# Designing a minibinder against a MarR family regulator

How does a small protein cover a nonpolar surface that has charges along its edges? That is the problem posed by this site on a MarR family transcriptional regulator from Sphaerisporangium. Two helices present leucine, valine, isoleucine and methionine, bordered by arginines and aspartates. Covering nonpolar groups releases ordered water, whereas burying a charge is costly unless it finds a partner.

The target sequence is: MTGPPPLPHAVLRLIEIQVAMLERRYPGWEITRLMTREGVPGGWLARRRTAVTHSQRVAGVLRDLVRDDAVDLVVALEVQGEIERAMGCVPRQAGRGDGP

The 92-residue starting binder is: ESEDELIEEVVSFISKELKSAKSSSDIKRLIFLAIDLLAIFAGLAKDKVDLRKKGKSISEIAESMLKKFRKSKRKSIREAAKILSKRLKELQ

Co-folded model of the target and the binder:
Amino acid sequence: MTGPPPLPHAVLRLIEIQVAMLERRYPGWEITRLMTREGVPGGWLARRRTAVTHSQRVAGVLRDLVRDDAVDLVVALEVQGEIERAMGCVPRQAGRGDGP
Amino acid sequence: ESEDELIEEVVSFISKELKSAKSSSDIKRLIFLAIDLLAIFAGLAKDKVDLRKKGKSISEIAESMLKKFRKSKRKSIREAAKILSKRLKELQ
């Protein structure tokens, strides 16, 4: 058995568990663990599976979220959910079909 | 259902890896990754971010999160928190 690599099997398994759970909780997002060339975790990427419209971007909807750790990513994903829910309540009073 | 299985898998491998870990930095890395995962499972991700925003140190954040995990309604999270707390104190 060789000495520990930069990412031991235990760390890789934790990452697999984190990705699986995040994708289950946030199915509209692709979740990726970013790795440096040195094999060190370099962050997390969440990318929406669908395009973001101009009005969504104005409201603060983002296509990509990049964070240093999974906890920060989850908070960002929850904020995105709140923005989307608020847009669902944003009135059609502006004459547009499906908000903003 | 499968979330409880994931939590139990985390607890099992944490216990195993912490017993066999050879360096303080590897042990700390595993503990901090496990704390992040437990924060997500416990629905306390925002609590962790808020502590960082208050300028708490990494050690202070870890201790506060472990205390919160000890109060989790999920036995698997409470048990993991005990293991991580004990190991983290041994590194002090």

All structures here are computed, and the verdicts on binding come from those models rather than from measurement. Each step makes one or more replacements in the template, the best design so far, and is compared with it.

## Step 1: D36Q, K48Y and R52K

Together, these replacements are predicted to be advantageous. Q36, in binder helix 2, keeps its contact with target V71 and adds a hydrogen bond to target Q18. In helix 3, Y48 also retains V71 while hydrogen-bonding to target D69, and K52 extends a salt bridge with target D72 to D68 and D69. The set seems to suit this acid-rimmed patch, though no member can be credited alone. All three enter the template.

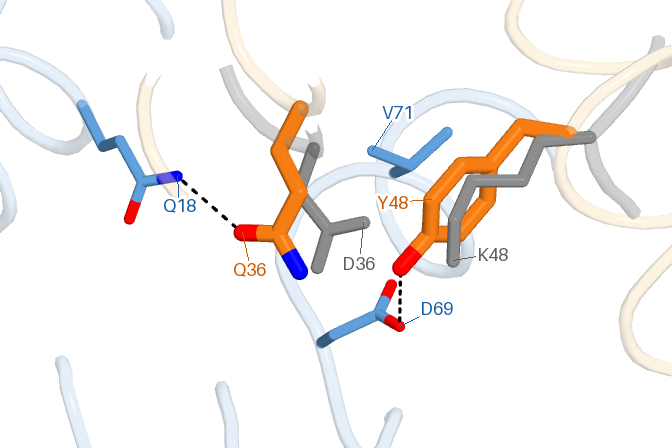
D36Q and K48Y are shown with target Q18, D69 and V71, with old side chains gray, new ones orange and target residues blue. Here and below, any dashes link polar atoms that lie close in one sampled model; the description keeps to bonds found in a majority of the models.

## Step 2: I14A, L33D and A45P

The prediction for this trio is damaging. Binder A14 loses isoleucine's contact with target L14, and D33 gives up leucine's packing on target V11 and L14. P45 leaves target V74 and, lacking a backbone NH, may disturb helix 3. Any of these could contribute, and none is kept.

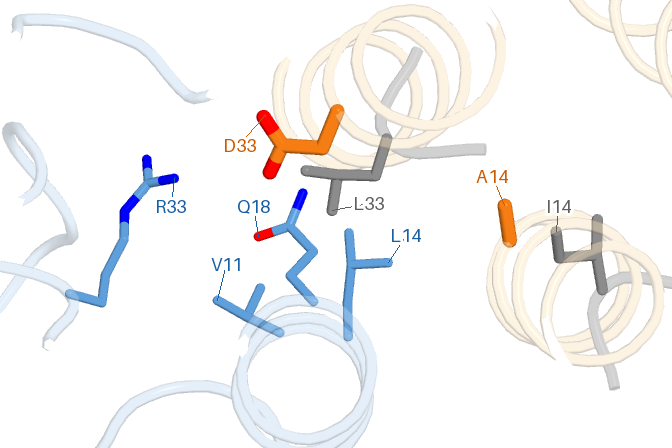
L33D and I14A appear with target V11, L14, Q18 and R33.

## Step 3: L30E

L30E is predicted to be tolerated, with no real change. Glutamate in helix 2 loses target V11 but still lies against A10 and L14, presumably through its methylene groups. The template retains leucine.

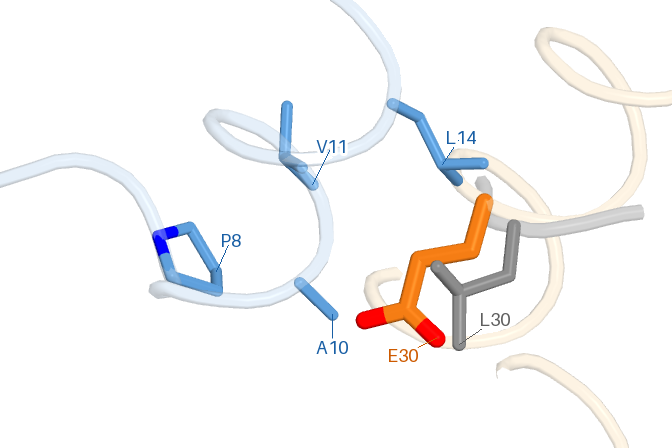
L30E is drawn beside target P8, A10, V11 and L14.

## Step 4: E3D and V49I

This pair is predicted to be damaging. The shorter D3, in helix 1, loses the salt bridge to target R25. I49 touches the same target residues as valine did (V71, D72 and V75), while binder A45 loses target V74, possibly through crowding. Both are dropped.

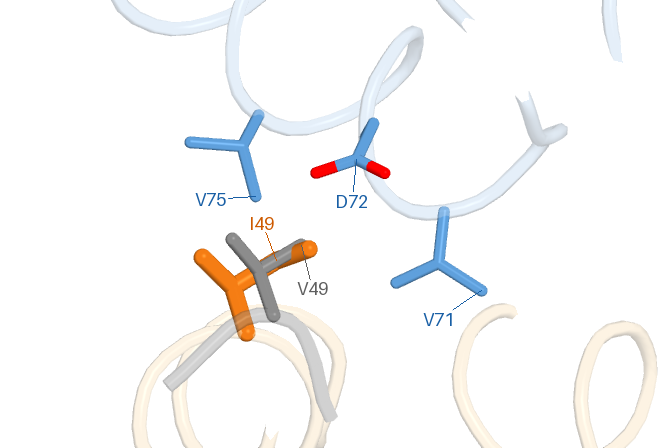
V49I is shown with target V71, D72 and V75.

## Step 5: E3Q

Glutamine is predicted to be tolerated, leaving the design about level. It too loses the bridge to target R25, so that ion pair appears dispensable. Suspicion in step 4 shifts toward V49I, although aspartate's poor helix propensity could also matter. E3 stays.

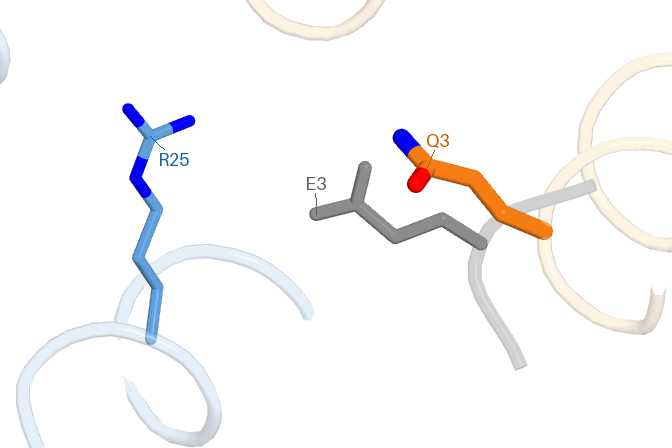
E3Q appears alongside target R25.

## Step 6: R29W and L37Y

These helix 2 replacements are predicted to be damaging. W29 loses arginine's contact with target V11. Y37 keeps target I17 and Q18 and hydrogen-bonds to the backbone of target L14, but the bond from binder Q36 to target Q18 disappears. The rings may fit poorly, and neither is adopted.

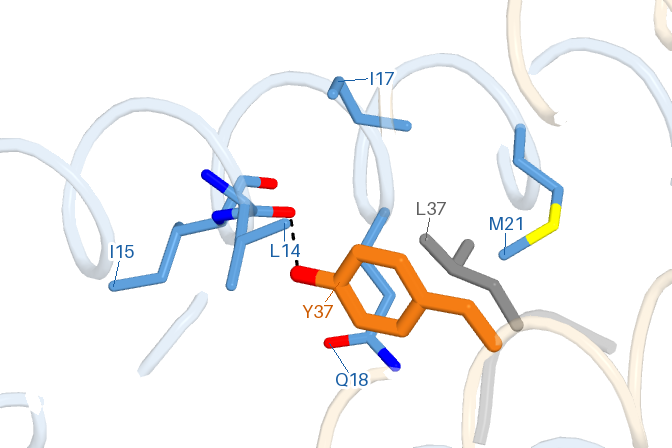
L37Y is drawn with target L14, I15, I17, Q18 and M21.

## Step 7: L30M

Methionine is predicted to be advantageous. It covers the same target residues as leucine, A10, V11 and L14, while nearby binder L33 shifts from target V11 toward I15 and Q18. A flexible, unbranched chain may settle more easily on this patch. M30 joins the template.

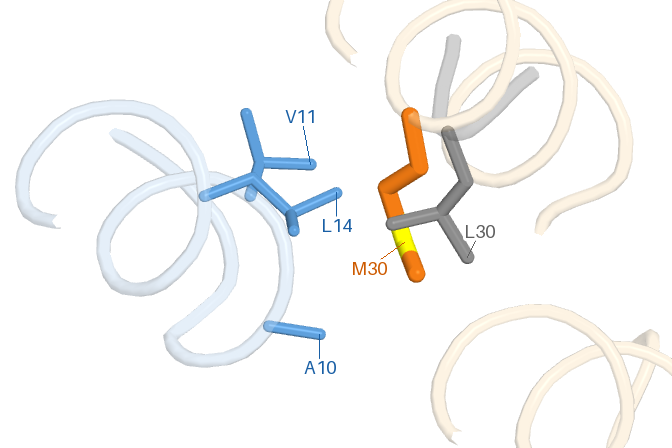
L30M is shown against target A10, V11 and L14.

## Step 8: D26A

This replacement is predicted to be tolerated, bringing neither gain nor loss. Alanine in helix 2 rests on target P8 just as aspartate does, which suggests that the carboxylate is unnecessary. The template keeps D26.

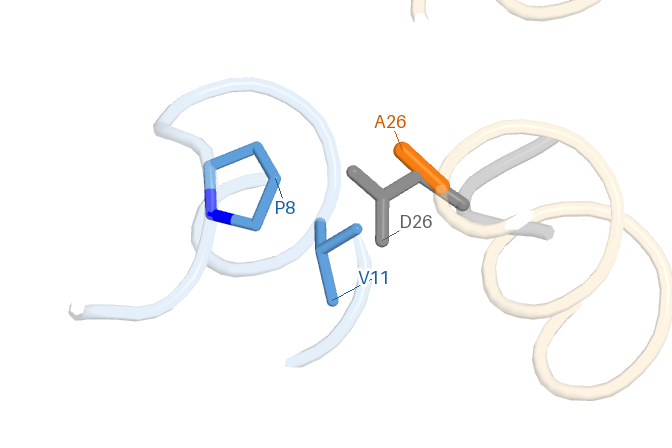
D26A appears with target P8 and V11.

## Step 9: K16D and L33D

The combination is predicted to be severely damaging. Binder D33 trades packing on target L14 and I15 for a salt bridge to target R33, and binder F13 loses target L14. Position 16 makes no lasting contact with either side chain, though aspartate might weaken helix 1. The contacts do not settle the cause, and the pair is discarded.

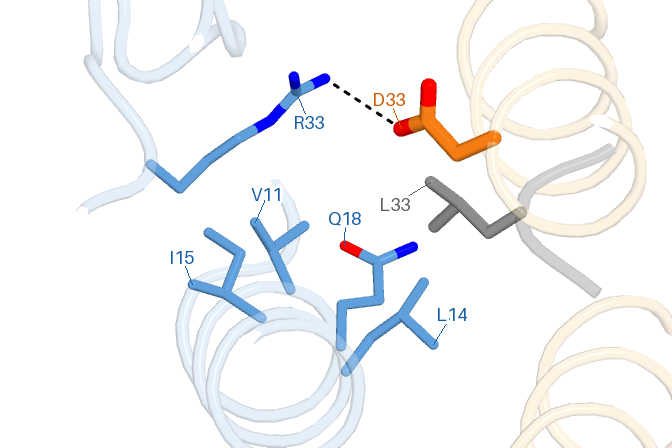
L33D is drawn with target V11, L14, I15, Q18 and R33.

## Step 10: D26W, M30I and V49N

A damaging effect is predicted for these three. W26 spreads from target P8 onto L7 and V11, but the branched I30 loses target V11. N49 hydrogen-bonds to target D72 while giving up V71. Lost nonpolar packing may outweigh the additions, and the template is unchanged.

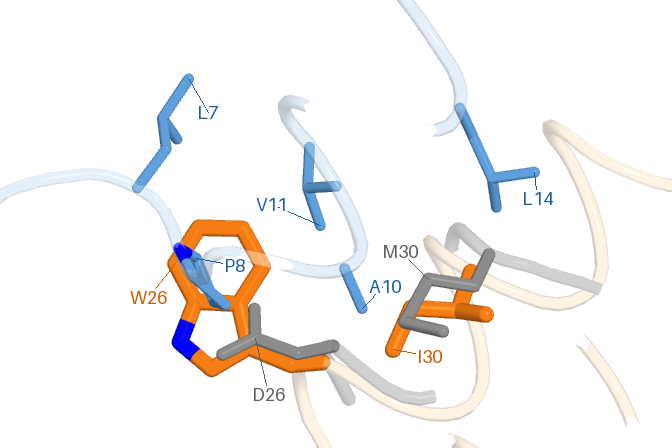
M30I and D26W are shown with target L7, P8, A10, V11 and L14.

## Step 11: L33D and F41Y

This pairing is predicted to be advantageous. Binder D33 again exchanges nonpolar packing for a bridge to target R33. Y41, in helix 2, stays on target M21, while binder L6 gains target A20, I7 gains M21 and R29 moves from V11 to P41. L33D also belonged to two damaging sets, so its companions seem to matter, but neither replacement is tested alone. Both are carried forward.

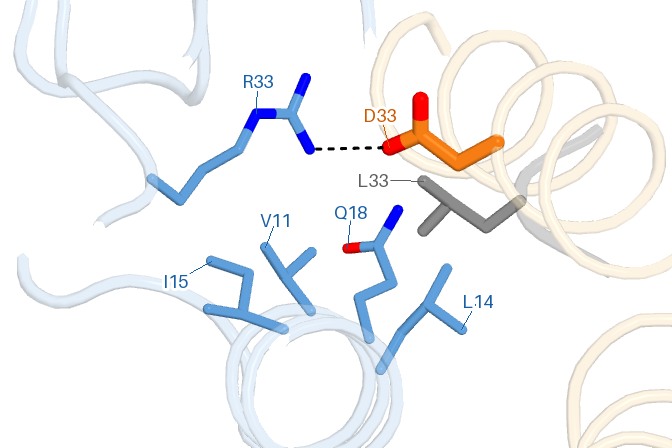
L33D appears among target V11, L14, I15, Q18 and R33.

## Step 12: E17R

Arginine here in helix 1 is predicted to be strongly damaging. It touches target A10 as glutamate does, although binder I7 loses target M21. The local contact does not explain the drop; one possibility is that reversing the charge is unfavorable opposite an arginine-bearing target helix. E17 remains.

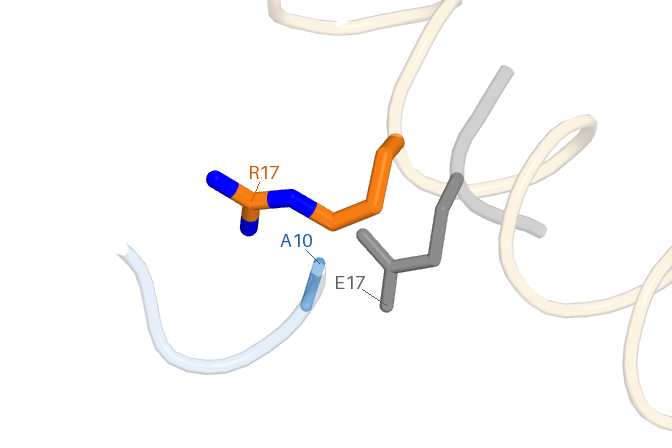
E17R is shown next to target A10.

## Step 13: R29N and Q36N

The two asparagines are predicted to be damaging. N29 no longer meets target P41, and N36 keeps target V71 but loses D69. Both positions may need more reach, and asparagine is also a weak helix former. Neither is retained.

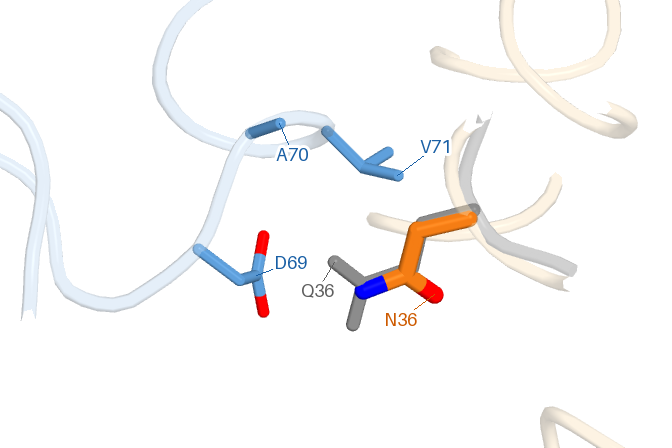
Q36N is drawn with target D69, A70 and V71.

## Step 14: R29G and V49L

These are predicted to be highly damaging. G29 loses target P41 and may loosen helix 2. L49 adds target V71 and D72 to valine's contact with V75, yet binder L6 and I7 lose target A20 and M21, respectively. More contact at one spot need not improve the whole interface. The template stands.

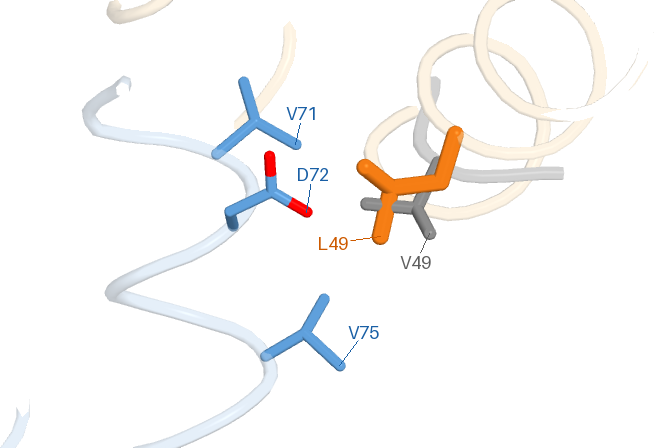
V49L appears with target V71, D72 and V75.

## Step 15: D26G

Glycine is predicted to be very damaging. It removes the contact that D26 now makes with target V11, and binder M30 loses target A10. Since alanine is tolerated in an earlier template, the likely need is for a side chain that supports the helix and touches the target, rather than for a charge. D26 is kept.

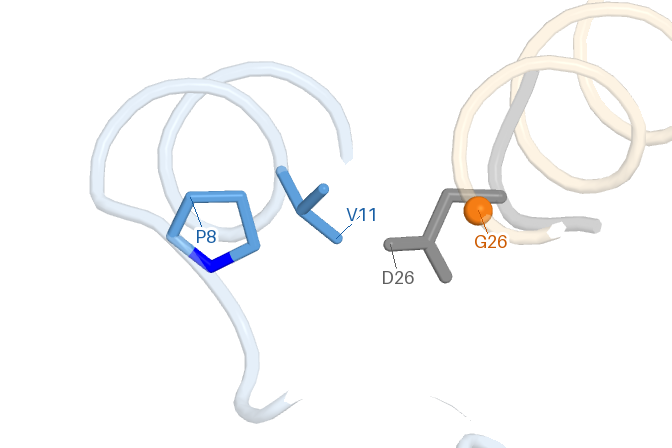
D26G is shown with target P8 and V11.

## Step 16: R29K and Y41F

Heavily damaging is the prediction for this pair. K29 only grazes target P41. F41 keeps target M21 and adds packing and a backbone hydrogen bond with target R25, but binder R74 now approaches that same arginine, a possible repulsion. The result fits a role for Y41, R29 or both, and both stay.

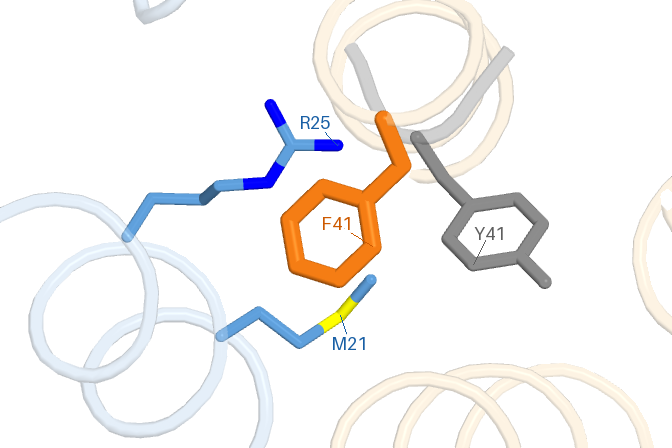
Y41F is drawn beside target M21 and R25.

## Step 17: L6Y

Tyrosine at this helix 1 position is predicted to be severely damaging. Leucine sits on target A20 and M21, whereas the ring merely brushes target I17 and R24, and binder I7 also loses M21. The ring is probably too bulky for the space, and L6 is retained.

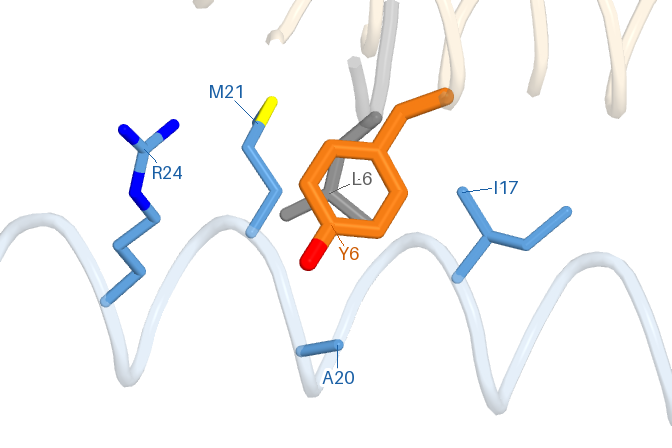
L6Y appears with target I17, A20, M21 and R24.

## The resulting design

The best design comes from step 11 and carries L30M, L33D, D36Q, F41Y, K48Y and R52K. It is predicted to bind far better than the start, with a confidently modelled interface.

Its sequence is: ESEDELIEEVVSFISKELKSAKSSSDIKRMIFDAIQLLAIYAGLAKDYVDLKKKGKSISEIAESMLKKFRKSKRKSIREAAKILSKRLKELQ

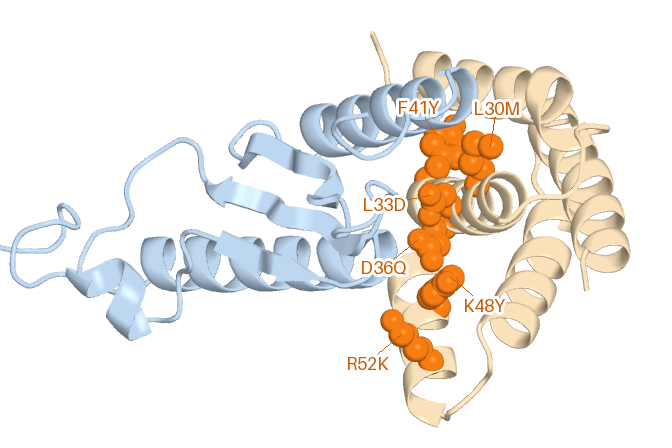
The whole complex has the target in pale blue and the binder in pale orange, with side chains that differ from the start as orange spheres.

## What this target wants from a binder

The predictions favor close-fitting nonpolar cover of the first target helix. Binder L6, I7, L37 and Y41 surround target M21, while F13 and a flexible M30 cover target A10 and L14. Methionine at 30 is the one gain traced to a single replacement. On the second helix, binder I40 covers target A70, V71 and V74, and a compact V49 meets V75.

Around the rim, the models favor long side chains at binder 29 and 36, reaching target P41 and D69, a tyrosine at 48 over target V71, and a lysine at 52 facing target D69 and D72. Binder D33 can pair with target R33, though it features in a gain only alongside Y41. The charges at binder 3 and 26 appear optional.

The clearest things to avoid, each predicted to be very damaging alone, are tyrosine at binder 6, arginine at 17 and glycine at 26. Every design that replaces binder R29 or V49 also fares worse, but always with other changes present, so those warnings are less certain.